# Side-chain choices in a minibinder for a clostridial 4Fe-4S protein

This site asks a binder to cover hydrophobic side chains while accommodating the lysines, arginine and acidic residues around them, on a surface built from strands, loops and helix. Any polar group that loses water along the way needs a new partner. The target is a 4Fe-4S Mo/W bis-MGD-type domain-containing protein from Clostridia, and the design is a 70-residue minibinder.

Target sequence: MTQTKQIICTVCPMGCSITVTGEEGKALECTGHSCPRGERYARSEYEAPVRLLTTVVKTKGHPDTPLLAARTDAAVPKELLFQCMELVKNLEVSAPVHQGDVLLENIAGTGRNLIASADYL

Starting binder: SPNELYNKMEKEAIKLYLKLKKQGKSDEEIADAIAILWIKIIKDMGYKSPSKDNLFEIGLGLVEILNYLN

All structures and binding outcomes here are computational estimates, and none has been measured.

Initially, binder helix 1 lies against target Lys58, Pro66, Leu67 and Lys89. A binder loop meets the target loop around Asp64, and binder helix 3 runs from target Thr54 and Thr55 to Leu81 and Phe82. Each trial makes substitutions in the binder and is compared with the parent sequence, meaning the best design up to that point.

## Helix 3, the helix 1 tip and the loop

Trial 1 makes p.Leu60Met at a helix 3 position with no consistent target contact. The ranking is essentially unchanged. Methionine finds no steady partner either, although binder Glu57 now rests on target Thr54. Leucine stays.

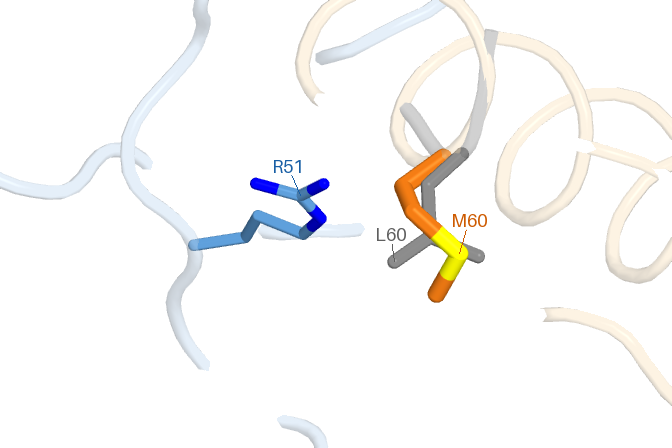
The p.Leu60Met site near target Arg51, with the old side chain gray, the new one orange and the target blue. Each close-up shows one of several predicted models, with close polar atoms joined by dashes; only those that persist from model to model count as bonds in the text.

Trial 2, p.Pro2Asp, replaces a proline that sits against target Lys58 and Pro66 at the tip of helix 1. Predicted affinity falls, and the substitution is dropped. The variant cannot be placed reliably on the target, so there are no contacts to explain the loss.

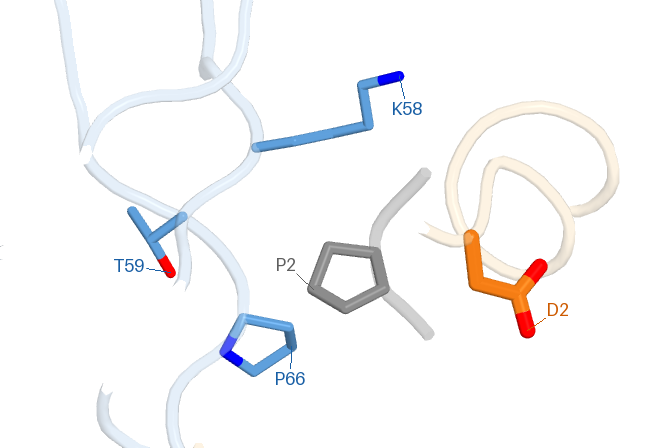
Substitution p.Pro2Asp with target Lys58, Thr59 and Pro66.

Trial 3 is p.Tyr47Arg/p.Lys48Arg, in the binder loop. The tyrosine covers target Pro63, Asp64 and Pro66, while the lysine holds Asp64 through packing, a salt bridge and a hydrogen bond between backbones. The pair ranks lower and is set aside. Its binding geometry is uncertain, and neither substitution can be blamed alone.

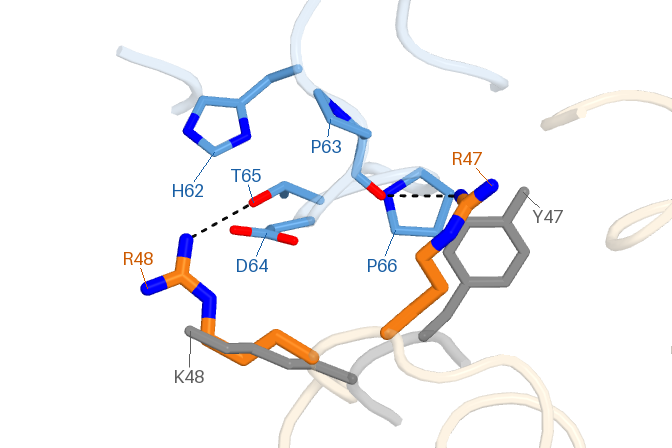
Substitutions p.Tyr47Arg/p.Lys48Arg beside the target loop from His62 to Pro66.

In trial 4, p.Glu64Ile/p.Leu69Ile alters helix 3, where the glutamate forms a salt bridge with target Arg51 and the leucine touches target Phe82. The modelled interaction gets weaker, so the parent sequence stands. No dependable arrangement emerges; the lost charge pair and the added β-branching in a helix are both possible causes.

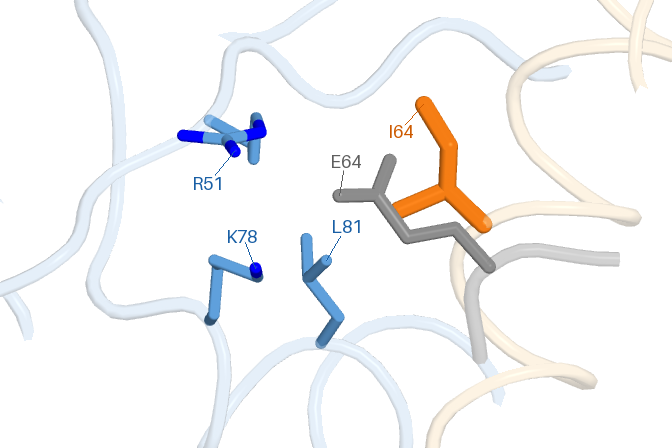
Substitution p.Glu64Ile with target Arg51, Lys78 and Leu81.

Trial 5 combines p.Tyr6Arg/p.Tyr47Arg. Binder Tyr6, in helix 1, lies against target Lys58 and Lys89, and binder Tyr47 against the target's Pro63 to Pro66 loop. This variant is expected to be a weaker binder and is not kept. Its placement is unresolved. Arginine beside lysines could be repelled, but the trial does not isolate that effect.

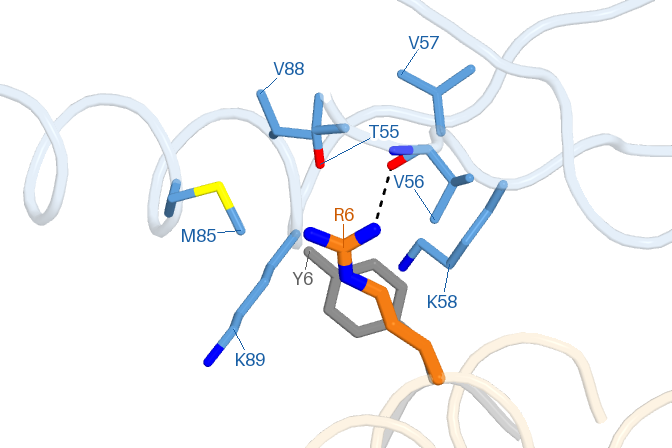
Substitution p.Tyr6Arg among target residues including Val56, Lys58, Met85 and Lys89.

Trial 6, p.Asn3Gly/p.Leu69Phe, changes a helix 1 asparagine that hydrogen-bonds to target Lys58 and the leucine on target Phe82. Predicted affinity holds about level, and neither substitution is retained. Glycine only grazes target Lys58, while phenylalanine reaches target Glu79 as well as Phe82. Both may be neutral, or a loss and a gain may cancel.

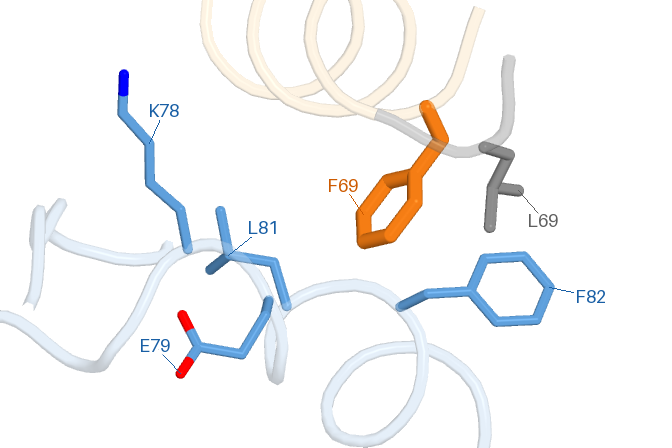
Substitution p.Leu69Phe with target Lys78, Glu79, Leu81 and Phe82.

## Around target Thr54 and Pro66

Trial 7 introduces p.Gly61Ser in helix 3, where glycine has no lasting contact with the target. The design ranks higher and becomes the parent sequence. Serine hydrogen-bonds to the backbone of target Leu52 and Thr54 and nestles against Thr54. Its short hydroxyl side chain probably satisfies backbone groups that the binder would otherwise cover without pairing.

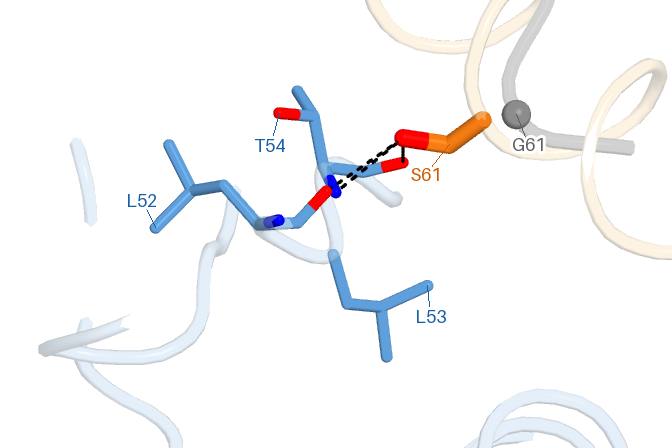
Substitution p.Gly61Ser with target Leu52, Leu53 and Thr54.

Trial 8, p.Tyr47Gln, removes the ring lying on target Pro63, Asp64 and Pro66. The modelled interaction is about as strong as before, and tyrosine stays. Glutamine keeps target Asp64 and Pro66 but misses Pro63, suggesting that a ring is not essential. Elsewhere, binder Tyr68 leaves target Lys78, and binder Glu10 is no longer near the like charge of target Glu86.

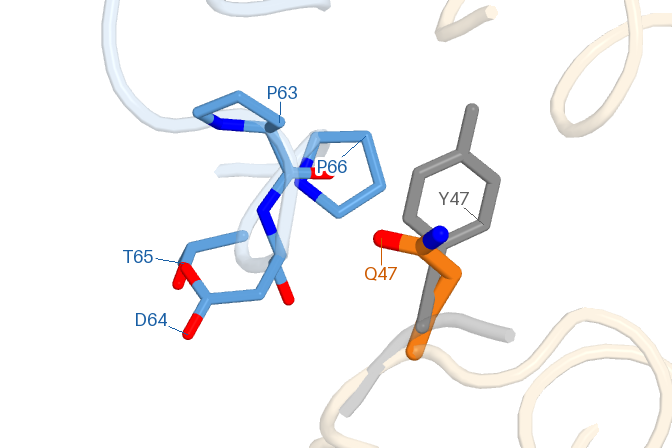
Substitution p.Tyr47Gln along target Pro63 to Pro66.

Trial 9 makes p.Pro2Ser/p.Glu57Leu. The proline contacts target Lys58 and Pro66, whereas the helix 3 glutamate just brushes target Thr54. Predicted affinity rises, and both substitutions are carried forward. Serine preserves the proline's contacts and adds a hydrogen bond to the target Thr59 backbone. Leucine settles on target Thr54, whose methyl group may suit a nonpolar neighbour. Binder Tyr6 also gains target Val56, and binder Glu10 moves clear of target Glu86. Either substitution, or both, could account for the gain.

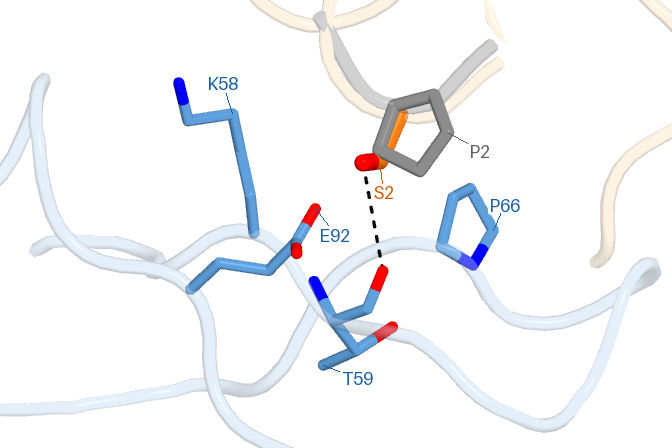
Substitution p.Pro2Ser with target Lys58, Thr59, Pro66 and Glu92.

With p.Tyr47Trp, trial 10 enlarges the ring facing target Pro63, Asp64 and Pro66. It ranks lower and is discarded. Tryptophan hydrogen-bonds to the target Pro63 backbone, and binder Ser2 to that of target Pro66, but binder Lys48 loses its whole hold on target Asp64. The bigger ring seems to displace its neighbour, at a cost the new bonds do not repay.

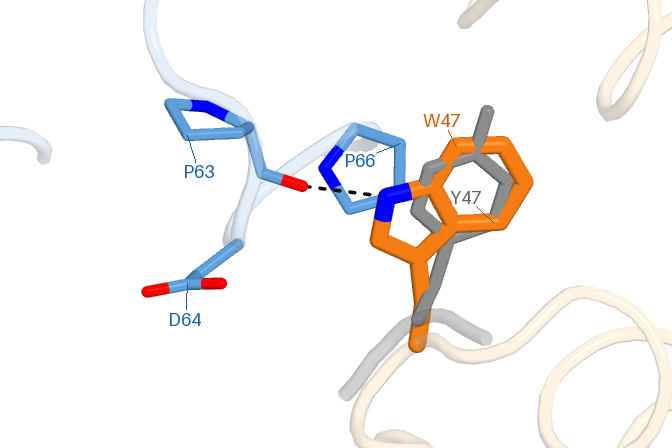
Substitution p.Tyr47Trp with target Pro63, Asp64 and Pro66.

## The target helix and Arg51

Trial 11, p.Ile65Leu, reshapes the helix 3 side chain that meets target Leu81, Phe82 and Met85. The modelled interaction gets weaker, so isoleucine remains. Leucine touches the same residues, but binder Glu64 stops packing against target Arg51. The patch probably distinguishes side-chain shape, though the contacts alone do not settle the cause.

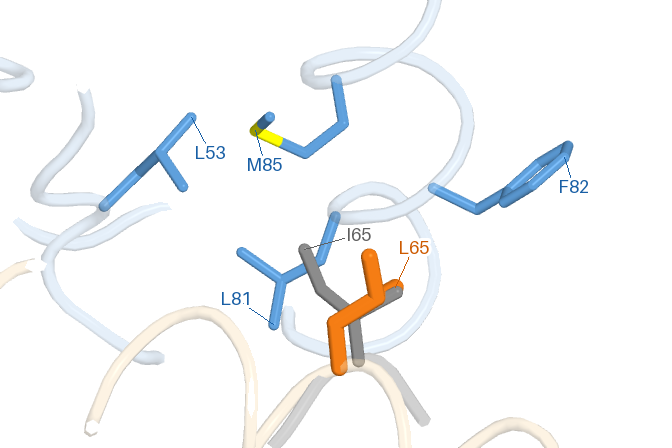
Substitution p.Ile65Leu with target Leu53, Leu81, Phe82 and Met85.

Trial 12 places p.Asn67Asp near the end of helix 3, where asparagine has no regular partner. The variant ranks alongside the parent sequence, which is retained. Aspartate forms salt bridges with target Arg51 and Lys78, but the binder shifts, losing the packing of its Leu5 on target Pro66 and its Glu64 on target Arg51. These losses may offset the new charge pairs.

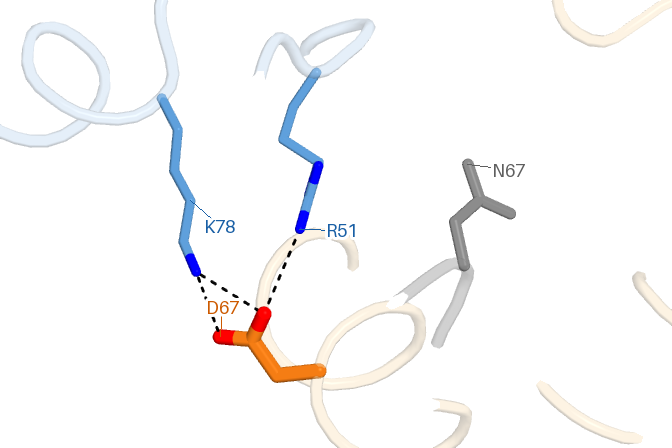
Substitution p.Asn67Asp with target Arg51 and Lys78, the old binder superimposed on the new pose.

## From the target strands to Asp64 and Glu92

Trial 13 is p.Ser2Arg, at the serine that touches target Lys58 and Pro66 and bonds to the Thr59 backbone. Predicted affinity falls, and serine stays. Arginine keeps that bond, lies along target Thr59, Lys60 and Pro66, and forms a salt bridge with target Glu92. However, binder Tyr6 loses target Val56, and binder Tyr47 loses target Pro63. Accommodating the long side chain may loosen packing elsewhere.

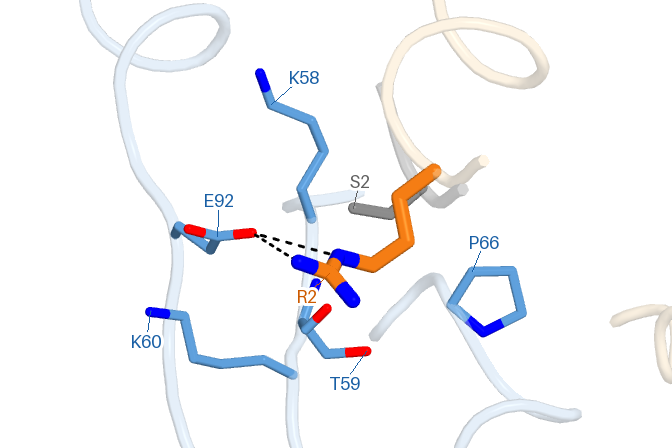
Substitution p.Ser2Arg with target Lys58, Thr59, Lys60, Pro66 and Glu92.

Trial 14, p.Lys48Asn, exchanges the loop lysine that engages target Asp64 through both side chain and backbone. Predicted affinity is little changed, and lysine is kept. Asparagine retains the backbone bond and trades the salt bridge and packing for a hydrogen bond to target Thr65, while binder Glu64 loses its packing on target Arg51. The loop's salt bridge appears replaceable.

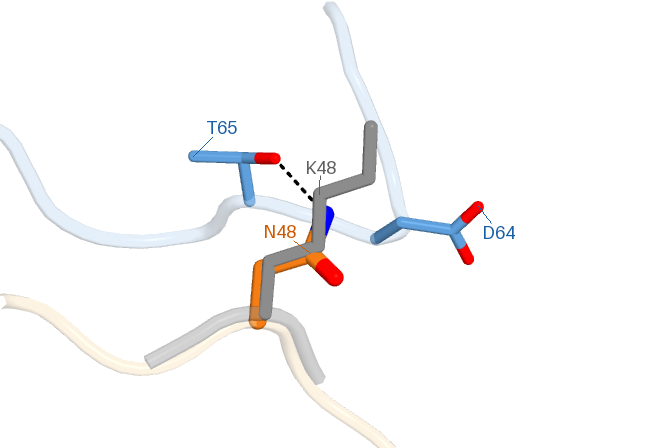
Substitution p.Lys48Asn with target Asp64 and Thr65.

In trial 15, p.Ser61Thr adds a methyl group to the serine bonded to the target Thr54 backbone. The result is expected to be a weaker binder and is dropped. The hydrogen bond survives, but binder Tyr6 parts from target Val56. The methyl may crowd a close approach, or threonine may suit the helix less well.

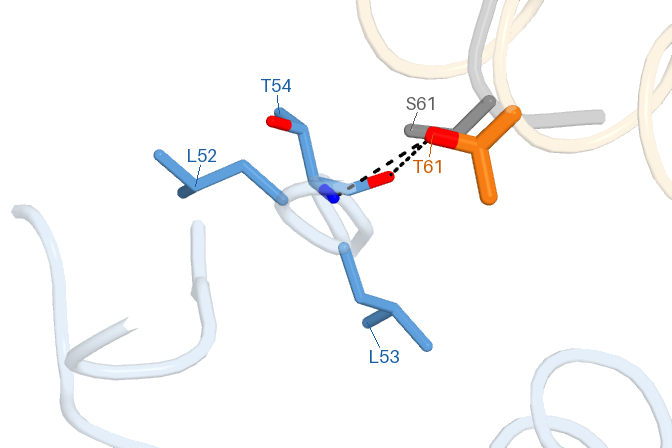
Substitution p.Ser61Thr with target Leu52, Leu53 and Thr54.

Trial 16, p.Ser2Tyr, puts a ring where serine meets target Lys58, Thr59 and Pro66. It ranks lower, leaving the parent sequence in place. Tyrosine lies on target Lys58 and Leu67 without the backbone bond. Binder Asn54 gains target Ala69, but binder Asn3 and Tyr6 lose target Lys58, and binder Leu5 loses target Pro66. Bulk at the tip probably unseats helix 1.

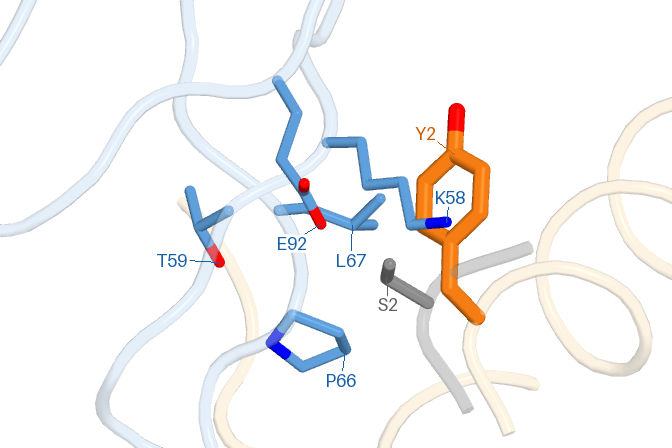
Substitution p.Ser2Tyr with target Lys58, Thr59, Pro66, Leu67 and Glu92.

Trial 17 makes p.Ile58Ala, shortening a helix 3 side chain that rests on target Thr54 and Thr55. The modelled interaction gets stronger, and this becomes the parent sequence. Alanine still reaches both threonines, while binder Ile42 and Pro50 now meet target Leu67 and binder Asn54 meets target Ala69. Binder Ser2 gives up its bond to target Thr59, and binder Tyr6 its contact with target Val56. The smaller, helix-favoring residue probably lets the surrounding surface sit closer.

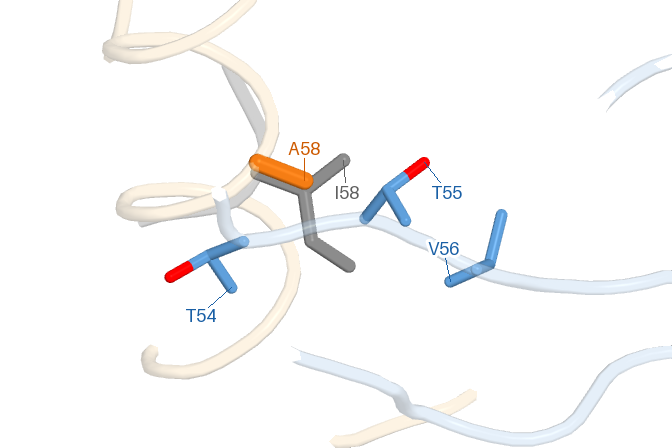
Substitution p.Ile58Ala with target Thr54, Thr55 and Val56.

Trial 18, p.Ser2Asp, replaces a serine that now simply leans on target Lys58 and Pro66. The ranking is comparable, and serine remains. Aspartate loses that packing and sits near the like charge of target Glu92, so the contacts do not explain the tolerance. It fares worse in trial 2, but there it replaces proline in a different parent sequence.

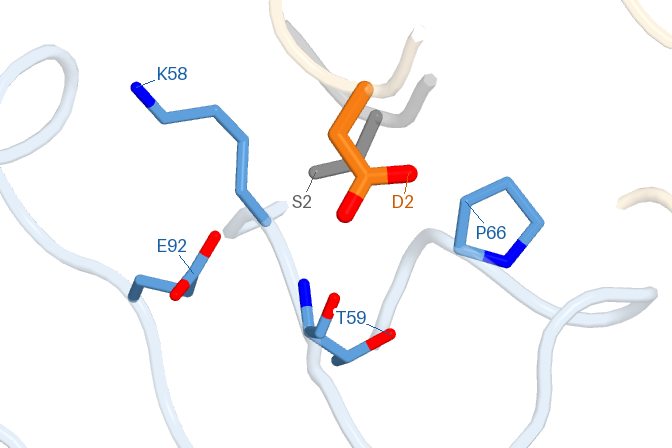
Substitution p.Ser2Asp with target Lys58, Thr59, Pro66 and Glu92.

## Between target Arg51 and Lys78

Trial 19 tests p.Glu64Ile alone. Here the glutamate lies against target Arg51, Lys78 and Leu81 and forms salt bridges with the basic pair. Predicted affinity stays about the same, and glutamate is retained. Isoleucine still contacts target Arg51 and Lys78, perhaps compensating through their aliphatic stems. This casts suspicion on p.Leu69Ile in trial 4, although the parent sequences differ.

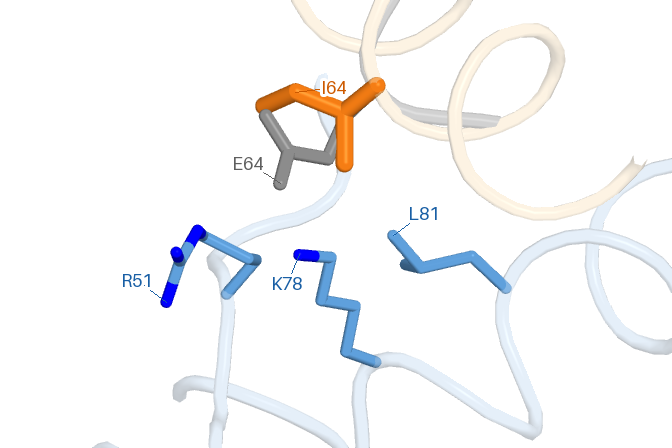
Substitution p.Glu64Ile beside target Arg51, Lys78 and Leu81.

## The whole interface

The best design is that of trial 17, carrying p.Pro2Ser/p.Glu57Leu/p.Ile58Ala/p.Gly61Ser. It ranks far higher than the start, and its interface is predicted with confidence.

Final binder: SSNELYNKMEKEAIKLYLKLKKQGKSDEEIADAIAILWIKIIKDMGYKSPSKDNLFLAGLSLVEILNYLN

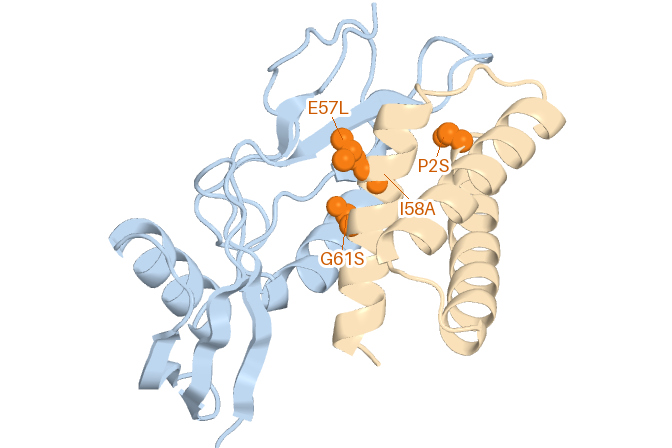
The final complex, with the target pale blue, the binder pale orange and side chains that differ from the start as orange spheres.

Where helix 3 crosses target Thr54 and Thr55, the predictions favor small side chains: alanine over isoleucine at binder position 58, and a backbone-bonding serine over glycine or threonine at 61. Binder Leu57 fits alongside, though its contribution is not separated from that of Ser2. On the target's Leu81, Phe82 and Met85 patch, they prefer isoleucine to leucine at binder position 65, with binder Leu69 adding cover.

Helix 1 and the loop carry most of the remaining modelled interface. Binder Tyr6 lies on target Lys58 and Lys89, and binder Leu5, Met9, Ile42 and Pro50 give target Leu67 nonpolar neighbours. The predictions favor a compact residue at binder position 2 over arginine or tyrosine, and tyrosine or glutamine at 47 over tryptophan. Both combinations containing binder Arg47 rank lower. Binder position 48 accepts lysine or asparagine, each keeping the backbone bond to target Asp64. Added salt bridges bring no predicted gain in these trials, so the predictions favor close fit and backbone hydrogen bonds over extra charge or bulk that displaces neighbouring contacts.